# Binding a mixed acidic and hydrophobic site on a VbhA family antitoxin

How does an antibody cover a surface where carboxylates lie next to hydrocarbon? Burying a nonpolar side chain is usually favorable, but burying a charge strips away water that a polar partner must replace. Our target, an antitoxin VbhA family protein from Frischella, presents both kinds of surface at a largely helical site, with basic residues nearby.

Target sequence: MTYGKHKISVQEREKRKHDIEQALAIISLEGQYPGINVISTYDDYINGELTWEECSALIPLAAIKDLRIQHHAS

Starting antibody Fv: VH: QVQLVQSGAEVKKPGSSVKVSCKASGGDFDLLKVSWVRQAPGQGLEWMGRIRFLAGRANYAQKFQGRVTITADESTSTAYMELSSLRSEDTAVYYCASPRYNVWRFNGPMAIWGQGTMVTVSS VL: DIQMTQSPSSLSASVGDRVTITCRASQGDPEQSAWYQQKPGKAPKLLIYDASNLQTGVPSRFSGSGSGTDFTFTISSLQPEDIATYYCQQKLGSLKTFGGGTKVEIK

Predicted structure:
């Protein structure tokens, strides 16, 4: 069983999921929460639709979009 | 709250194509991911595919690969589903749907649904 | 892709009865199943996500459980307003598949 267009293994998917969840848990202890565009981008990385390089390139754009959403949702 | 509003009903001839739109409105203007689901009269739900708005990548169910094209226009918060080479079996209601997000949820279920678009294929 | 078997395809029960619907998927992400209710002429409504979590505003008589690729959906005490068709959904990463549906009627 493989995931996404890059056909990553189940083990690789679980590793990606664990790594991202750990990073987000550390951020939440500081009272910071990523927005929906950032979460959606990491989700596609976890599931093998993005390489790390593609994901990393998209995160700054996703974060900018999330700032606009935060201003509207306050 | 996000609402998904779809384009109106269509009547098409066999062999033609149909393109259905799904526009997000309300609170959050950026659609993250949109799935397309169809339902023929008296039949069950069929998941057709999905698209992620950021970078515009689509995934398709095997049954529809080659006939369906799902696209997104981020500037208008609108997703599109185009189905080509229509047959009478493609007569169905076509829905768009999107997950409800929260900070700790990856890849959520389809909590937000459009109203549906009836597409009738007849000679 | 995911192959789905949802059982039964239809059932008839009395008000107050316990109703159980099952799904089996050929593969899928652990604990990532969902259940939807659909009434005629309406879009589906999400009831259960992540196998066992109730969507906001869904009555507590609805529940879900399961592990791996086998999932169950239960209505603890069937009510007249629960007449509908119910669908399970499984995912494998970015791909999703619905079960065939279960039509629930009152005797």
């Amino acid at each position: 069983m493989t995931y996404g267009k890059h056909k990553i293994s189940v083990q690789e998917r679980e590793k990606r999921k664990h790594d991202i969840e750990q990073a987000l848990a550390i951020i939440s202890l500081e009272g910071q929460y990523p927005g929906i565009n950032v979460i959606s981008t990491y989700d596609d990385y976890i599931n093998g639709e993005l390489t790390w390089e593609e994901c990393s390139a998209l995160i700054p754009l996703a974060a900018i979009k999330d700032l606009r959403i935060q201003h509207h949702a306050s | 709250q996000v609402q998904l509003v779809q384009s109106g009903a269509e009547v098409k001839k066999p062999g033609s194509s149909v393109k259905v739109s799904c526009k997000a409105s309300g609170g959050d203007f950026d659609l993250l991911k949109v799935s397309w689901v169809r339902q023929a009269p008296g039949q069950g739900l069929e998941w057709m595919g999905r698209i992620r708005f950021l970078a515009g990548r689509a995934n398709y169910a095997q049954k529809f690969q080659g006939r369906v094209t799902i696209t997104a226009d981020e500037s208008t918060s609108t997703a599109y589903m185009e189905l080509s080479s229509l047959r009478s079996e493609d007569t169905a209601v076509y829905y768009c749907a999107s997950p409800r997000y929260n900070v700790w949820r990856f890849n959520g279920p389809m909590a937000i649904w459009g109203q549906g678009t009836m597409v009738t294929v007849s000679s | 892709d995911i192959q789905m078997t949802q059982s039964p395809s239809s059932l008839s029960a009395s008000v107050g009865d316990r109703v159980t619907i099952t799904c089996r998927a050929s593969q899928g992400d652990p604990e990532q199943s969902a259940w939807y209710q659909q009434k005629p002429g309406k879009a589906p409504k999400l009831l259960i996500y992540d196998a066992s979590n109730l969507q906001t505003g869904v009555p507590s008589r609805f529940s879900g459980s399961g592990s791996g690729t086998d999932f169950t959906f239960t209505i603890s005490s069937l009510q007249p307003e629960d007449i509908a068709t119910y669908y399970c959904q499984q995912k494998l990463g970015s791909l999703k598949t619905f079960g065939g549906g279960t039509k629930v009627e009152i005797k």

None of these binders has been made or assayed, so all structures and effects on binding are predictions. Antibody residues carry H: or L: for the heavy or light chain, and target residues have no prefix. Numbering is sequential along each chain.

In the starting model, H:Lys33, H:Arg50 and H:Arg52 meet the acidic patch of Asp43 and Asp44. H:Phe106 lies against aliphatic side chains, H:Leu32 and H:Tyr101 touch Ile36, and the light chain reaches the target's N-terminus. Each mutant is built from the running best, initially this design, and compared with it.

## The light-chain edge and CDR-H3

L:E31D, in CDR-L1, is expected to leave binding about the same. The mutation keeps the charge and removes one methylene. Neither side chain makes a lasting contact with the target, so there is apparently little to gain or lose, and the glutamate stays.

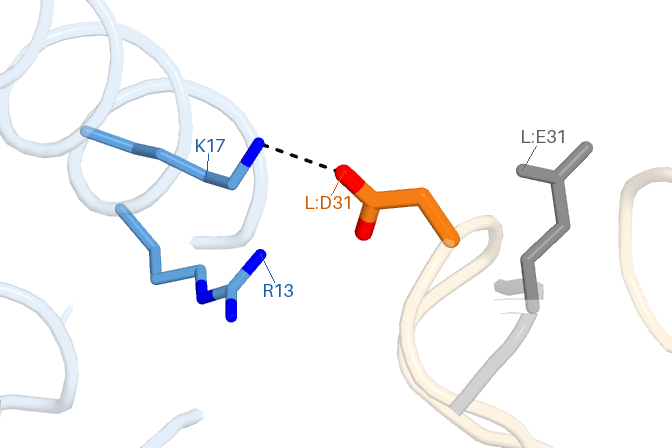
L:E31D near target Arg13 and Lys17, with the old side chain in gray, the new one in orange and target residues in blue. Each close-up shows one of several predicted models, with close polar atoms joined by dashes; the description keeps to bonds found in a majority of the models.

L:G93R, in CDR-L3, is expected to give a much weaker binder. The glycine only grazes Tyr3 and Asn47, and with arginine the antibody can no longer be placed reliably on the target. The position may lack room for a long, charged side chain, or the loop may need glycine's backbone freedom.

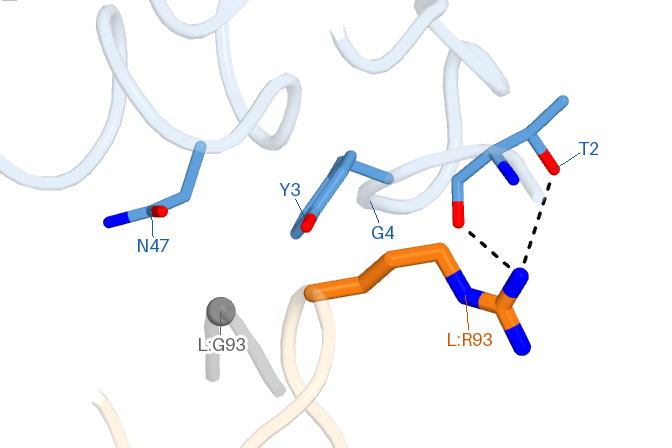
L:G93R with target Thr2, Tyr3, Gly4 and Asn47.

The double mutant H:Y101P/L:G93S is expected to be a weaker binder. H:Tyr101, in CDR-H3, originally rests against Ile36, but the mutant's binding geometry is too uncertain to assign new contacts. Adding proline and removing glycine both restrict a backbone, so either could disturb its loop.

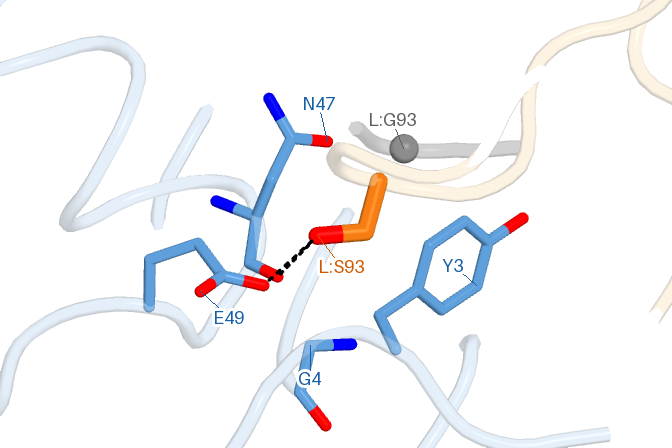
L:G93S with target Tyr3, Gly4, Asn47 and Glu49.

For H:Y101N/L:Q27F, the expectation is also a weaker binder. The mutations replace the ring on Ile36 and a CDR-L1 glutamine that touches Met1. No dependable arrangement of the complex emerges, so the contacts cannot tell us which mutation is responsible.

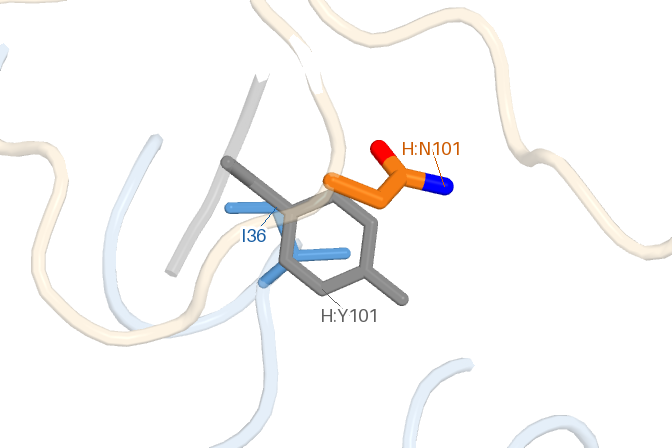
H:Y101N beside target Ile36.

## The acidic patch and its surroundings

H:K33R/H:R57K is expected to make the antibody a weaker binder. In CDR-H1, H:Lys33 touches Ser40 and forms salt bridges with Asp43 and Asp44; arginine keeps those bridges and hydrogen bonds to Ser40. In CDR-H2, H:Lys57 sits near the like charge of Lys5, as the arginine does before it. Elsewhere, H:Trp104 loses contact with Leu24. The local contacts do not explain the decline, though the bulkier guanidinium on H:Arg33 might shift the fit.

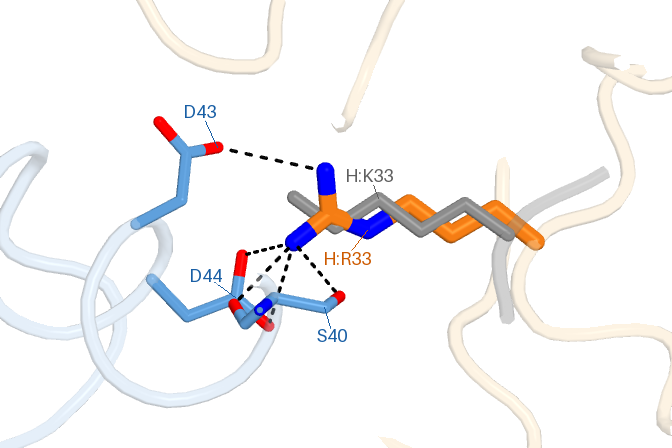
H:K33R with target Ser40, Asp43 and Asp44.

With H:D30E, in CDR-H1, predicted binding is essentially unchanged. The aspartate only brushes Ile36, Asn37, Lys65 and Ile69, whereas the longer glutamate forms a salt bridge with Lys65 and leans on Ile69. The new ion pair may only repay its cost in desolvation and lost mobility. The mutation is not kept.

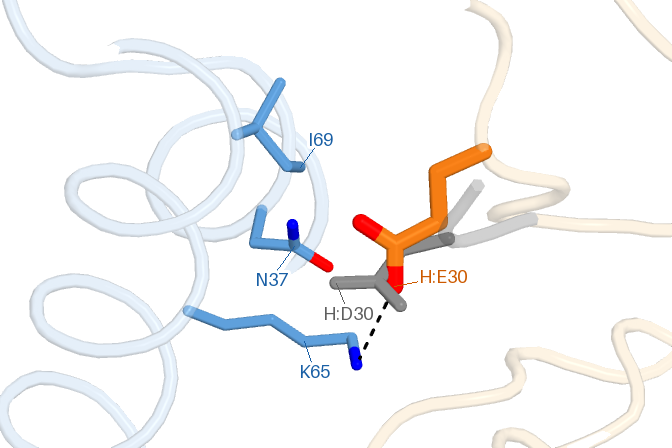
H:D30E with target Asn37, Lys65 and Ile69.

The CDR-H3 mutant H:N107Y is expected to bind about as well as the running best. The asparagine lies against Asp43 and makes a backbone hydrogen bond to it, while tyrosine finds no steady partner. That interaction therefore seems dispensable, although asparagine remains in the design.

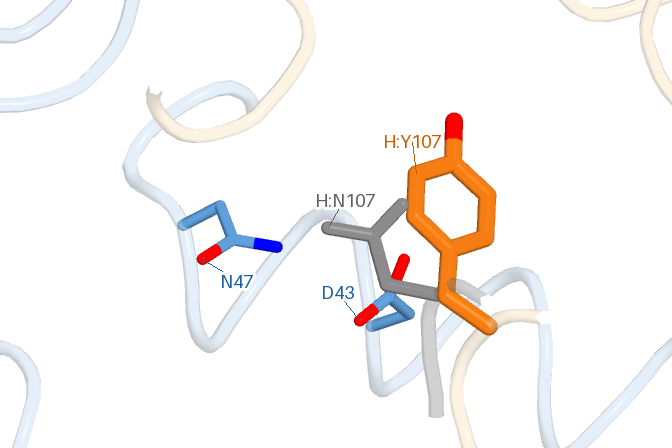
H:N107Y with target Asp43 and Asn47.

A weaker binder is expected from H:W104G/L:L92D. The CDR-H3 tryptophan covers Leu24, Ala25, Ser28 and Tyr33, and the CDR-L3 leucine touches Met1 and Tyr3. The mutant has no well-defined position on the target. Removing a large ring and putting a carboxylate against nonpolar groups are both plausible costs, which this pair cannot separate.

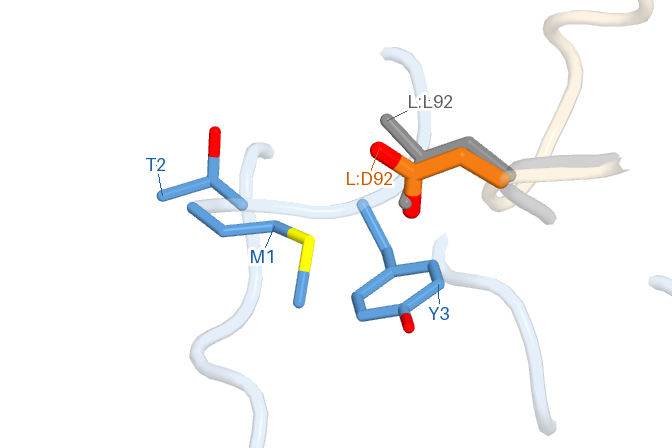
L:L92D with target Met1, Thr2 and Tyr3, the mutant superimposed on the earlier design's pose.

H:R50Y/L:S94N is expected to be a weaker binder too. In CDR-H2, the salt bridge from H:Arg50 to Asp44 gives way to a glancing tyrosine contact. In CDR-L3, L:Asn94 keeps the serine's contact with Glu49 and adds a hydrogen bond to Asp44, while elsewhere H:Asp30 settles against Lys65. A reasonable inference is that a neutral donor cannot replace a positive charge beside Asp44.

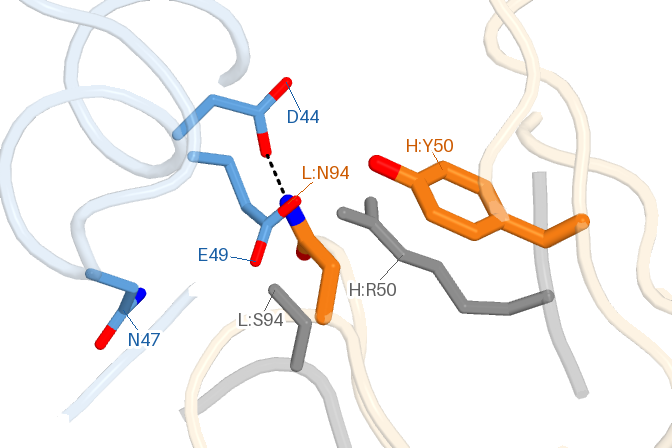
H:R50Y/L:S94N with target Asp44, Asn47 and Glu49.

From H:R50Y/H:Y101R we expect a much weaker binder. The arginine that pairs with Asp44 and the ring on Ile36 are both replaced, and the complex cannot be modelled with confidence. Both mutants containing H:R50Y fare poorly, which suggests that H:Arg50 matters, though neither isolates it.

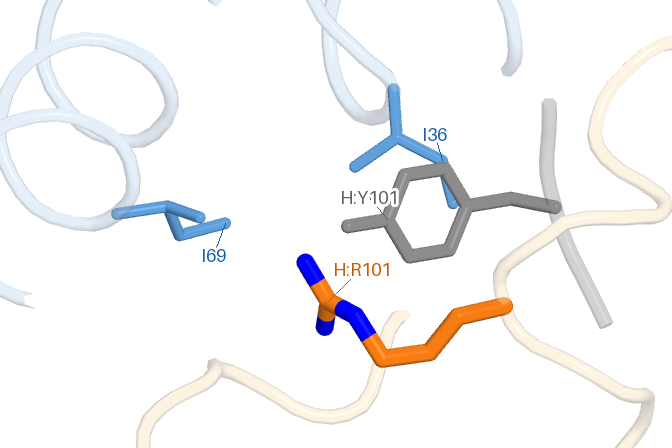
H:Y101R with target Ile36 and Ile69.

H:D28L/H:K33R, both in CDR-H1, yields what is expected to be a weaker binder. H:Asp28 has no persistent target contact to lose, whereas H:Lys33 bridges Asp43 and Asp44. The mutant's placement is too doubtful to interpret. Suspicion falls again on H:K33R, but the new leucine could contribute. The starting design is still the running best.

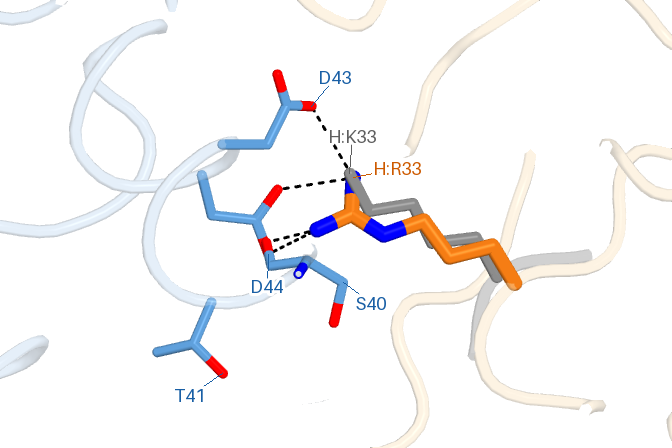
H:K33R with target Ser40, Thr41, Asp43 and Asp44.

## Along the helix from Ile36 toward Glu49

H:L32P, in CDR-H1, is expected to be a stronger binder and becomes the running best. Leucine touches Ile36, Asn37 and Ser40; proline retains Ile36 and Ser40, and nearby H:Asp30 gains a salt bridge to Lys65. A more compact residue may let the loop seat better against the helix.

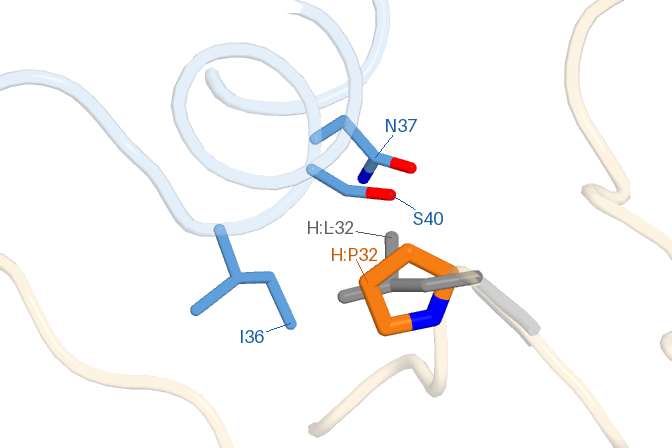
H:L32P with target Ile36, Asn37 and Ser40.

H:Y101D makes no clear difference to expected binding and is not carried forward. The tyrosine now lies on Ile36 and Ser40, whereas aspartate scarcely reaches Ile36. Backbone hydrogen bonds appear from H:Asp30 to Asn37 and from H:Asn107 to Asp43, perhaps in compensation. The ring seems unnecessary in this background, so we should not simply blame its loss for the earlier double mutants' results.

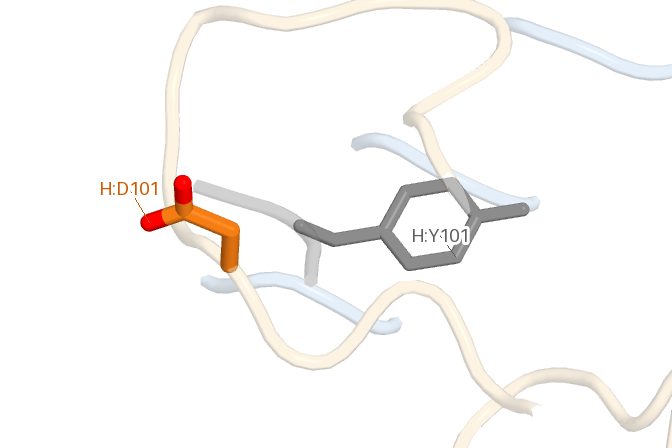
H:Y101D, with the previous binder superimposed on the new pose and no target residue near enough to draw.

With H:R52H/L:K91R, we expect a stronger binder, and both mutations join the running best. In CDR-H2, histidine gives up the arginine's salt bridge to Asp44, but fits against Thr41 and Asp44 and hydrogen bonds to Thr41. In CDR-L3, a lysine close to the positive Arg13 becomes an arginine paired with Asp43. H:Leu54 also gains contact with Lys65. Positive charge is probably better distributed over the acidic patch, although neither mutation can be credited alone.

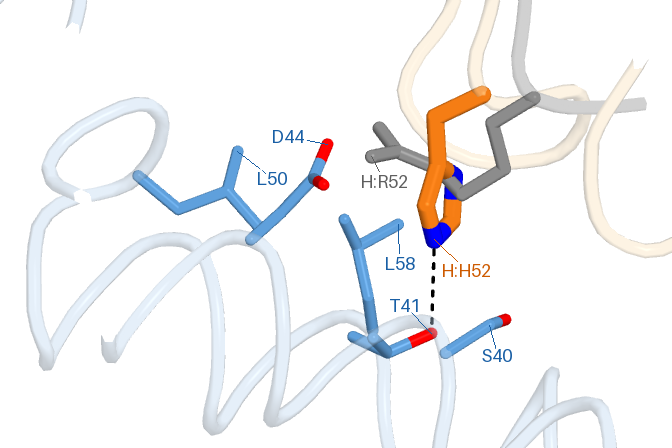
H:R52H with target Ser40, Thr41, Asp44, Leu50 and Leu58.

The CDR-H2 mutant H:L54I is expected to be neither a stronger nor a weaker binder, so leucine stays. Isoleucine keeps the contacts with Leu61, Ala62 and Lys65 and adds Asn37 and Leu58. H:His52 gains a hydrogen bond to the Ser40 backbone, but H:Phe29 leaves Ile36. These gains and losses may cancel.

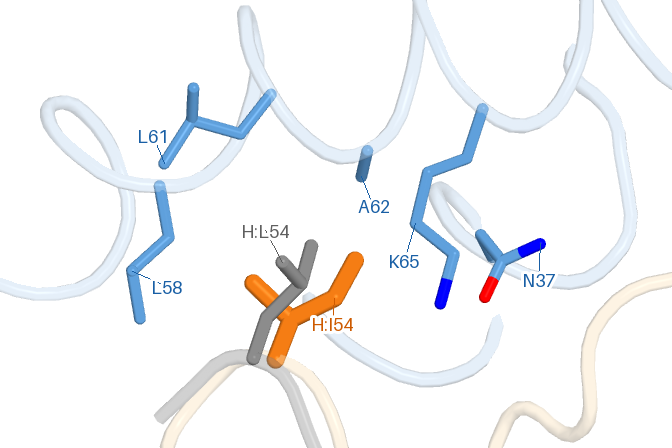
H:L54I with target Asn37, Leu58, Leu61, Ala62 and Lys65.

H:P32A/H:R57V is expected to be a stronger binder and replaces the running best. Alanine touches Ile36 and Asn37, as proline does by this stage. H:Arg57 has mixed interactions: a salt bridge to Glu54, a hydrogen bond to the Glu49 backbone, and contact with the positive Lys5. Valine exchanges these for simple packing against Glu49.

Elsewhere, H:His52 engages Ser40 and the Thr41 backbone, and H:Pro99 reaches Ile36, while H:Phe29 loses Ile36 and Ile69 and H:Tyr101 loses Ile39. Relief of repulsion and a reseated CDR-H1 could each contribute. Proline's rigidity, at least, does not appear essential.

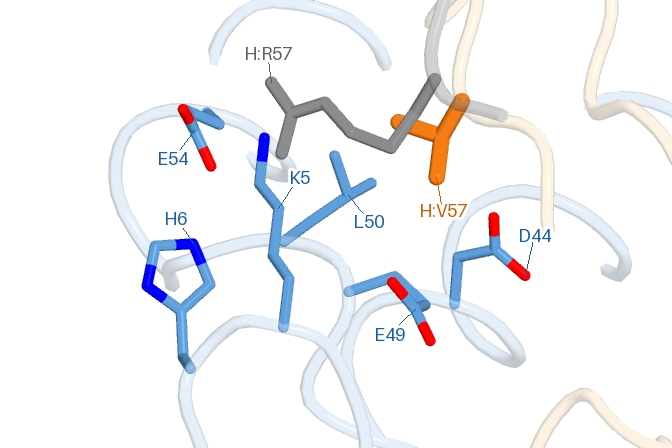
H:R57V with target Lys5, His6, Asp44, Glu49, Leu50 and Glu54.

## The whole interface

The best design overall carries H:L32A/H:R52H/H:R57V/L:K91R. It is expected to be a much stronger binder than the start, and its interface is modelled with confidence.

Final sequence: VH: QVQLVQSGAEVKKPGSSVKVSCKASGGDFDLAKVSWVRQAPGQGLEWMGRIHFLAGVANYAQKFQGRVTITADESTSTAYMELSSLRSEDTAVYYCASPRYNVWRFNGPMAIWGQGTMVTVSS VL: DIQMTQSPSSLSASVGDRVTITCRASQGDPEQSAWYQQKPGKAPKLLIYDASNLQTGVPSRFSGSGSGTDFTFTISSLQPEDIATYYCQQRLGSLKTFGGGTKVEIK

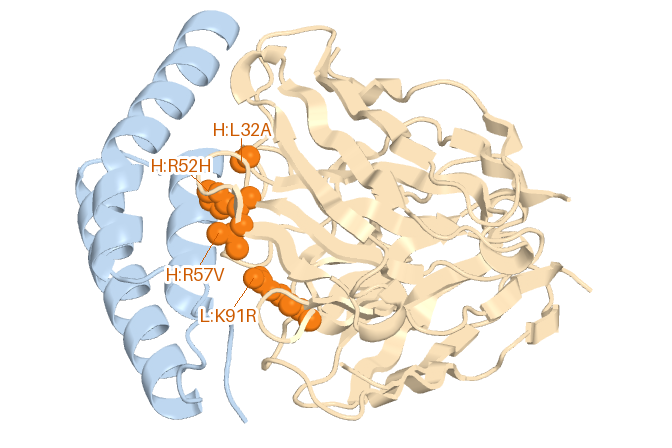
The final complex, with the target in pale blue, the binder in pale orange and side chains that differ from the start as orange spheres.

What does this target want from a binder? At the acidic patch, the predictions favor well-placed cations: H:Lys33 for Asp43 and Asp44, H:Arg50 for Asp44, and L:Arg91 for Asp43. Beside them, they favor a hydrogen-bonding ring, H:His52, on Thr41, a compact residue such as H:Ala32 against Ile36, and the neutral H:Val57 by Glu49. Several of these preferences rest on paired mutations.

Nonpolar packing comes from H:Phe106 on Ile20, Leu24, Ile39 and Ile46, from H:Leu54 on Ala62 and Lys65, and from L:Leu92 on Met1 and Tyr3. The acids L:Asp29 and H:Glu74 pair with Arg13 and Lys65, respectively. These acids and H:Phe106 are never varied, so their importance is inferred from contacts alone.

The predictions favor keeping L:Gly93, and argue most clearly against arginine there. More tentatively, they disfavor H:R50Y, H:K33R and the combination H:W104G/L:L92D. Added contacts alone do not guarantee stronger predicted binding; this site appears to reward side chains whose size and charge suit their immediate neighbors.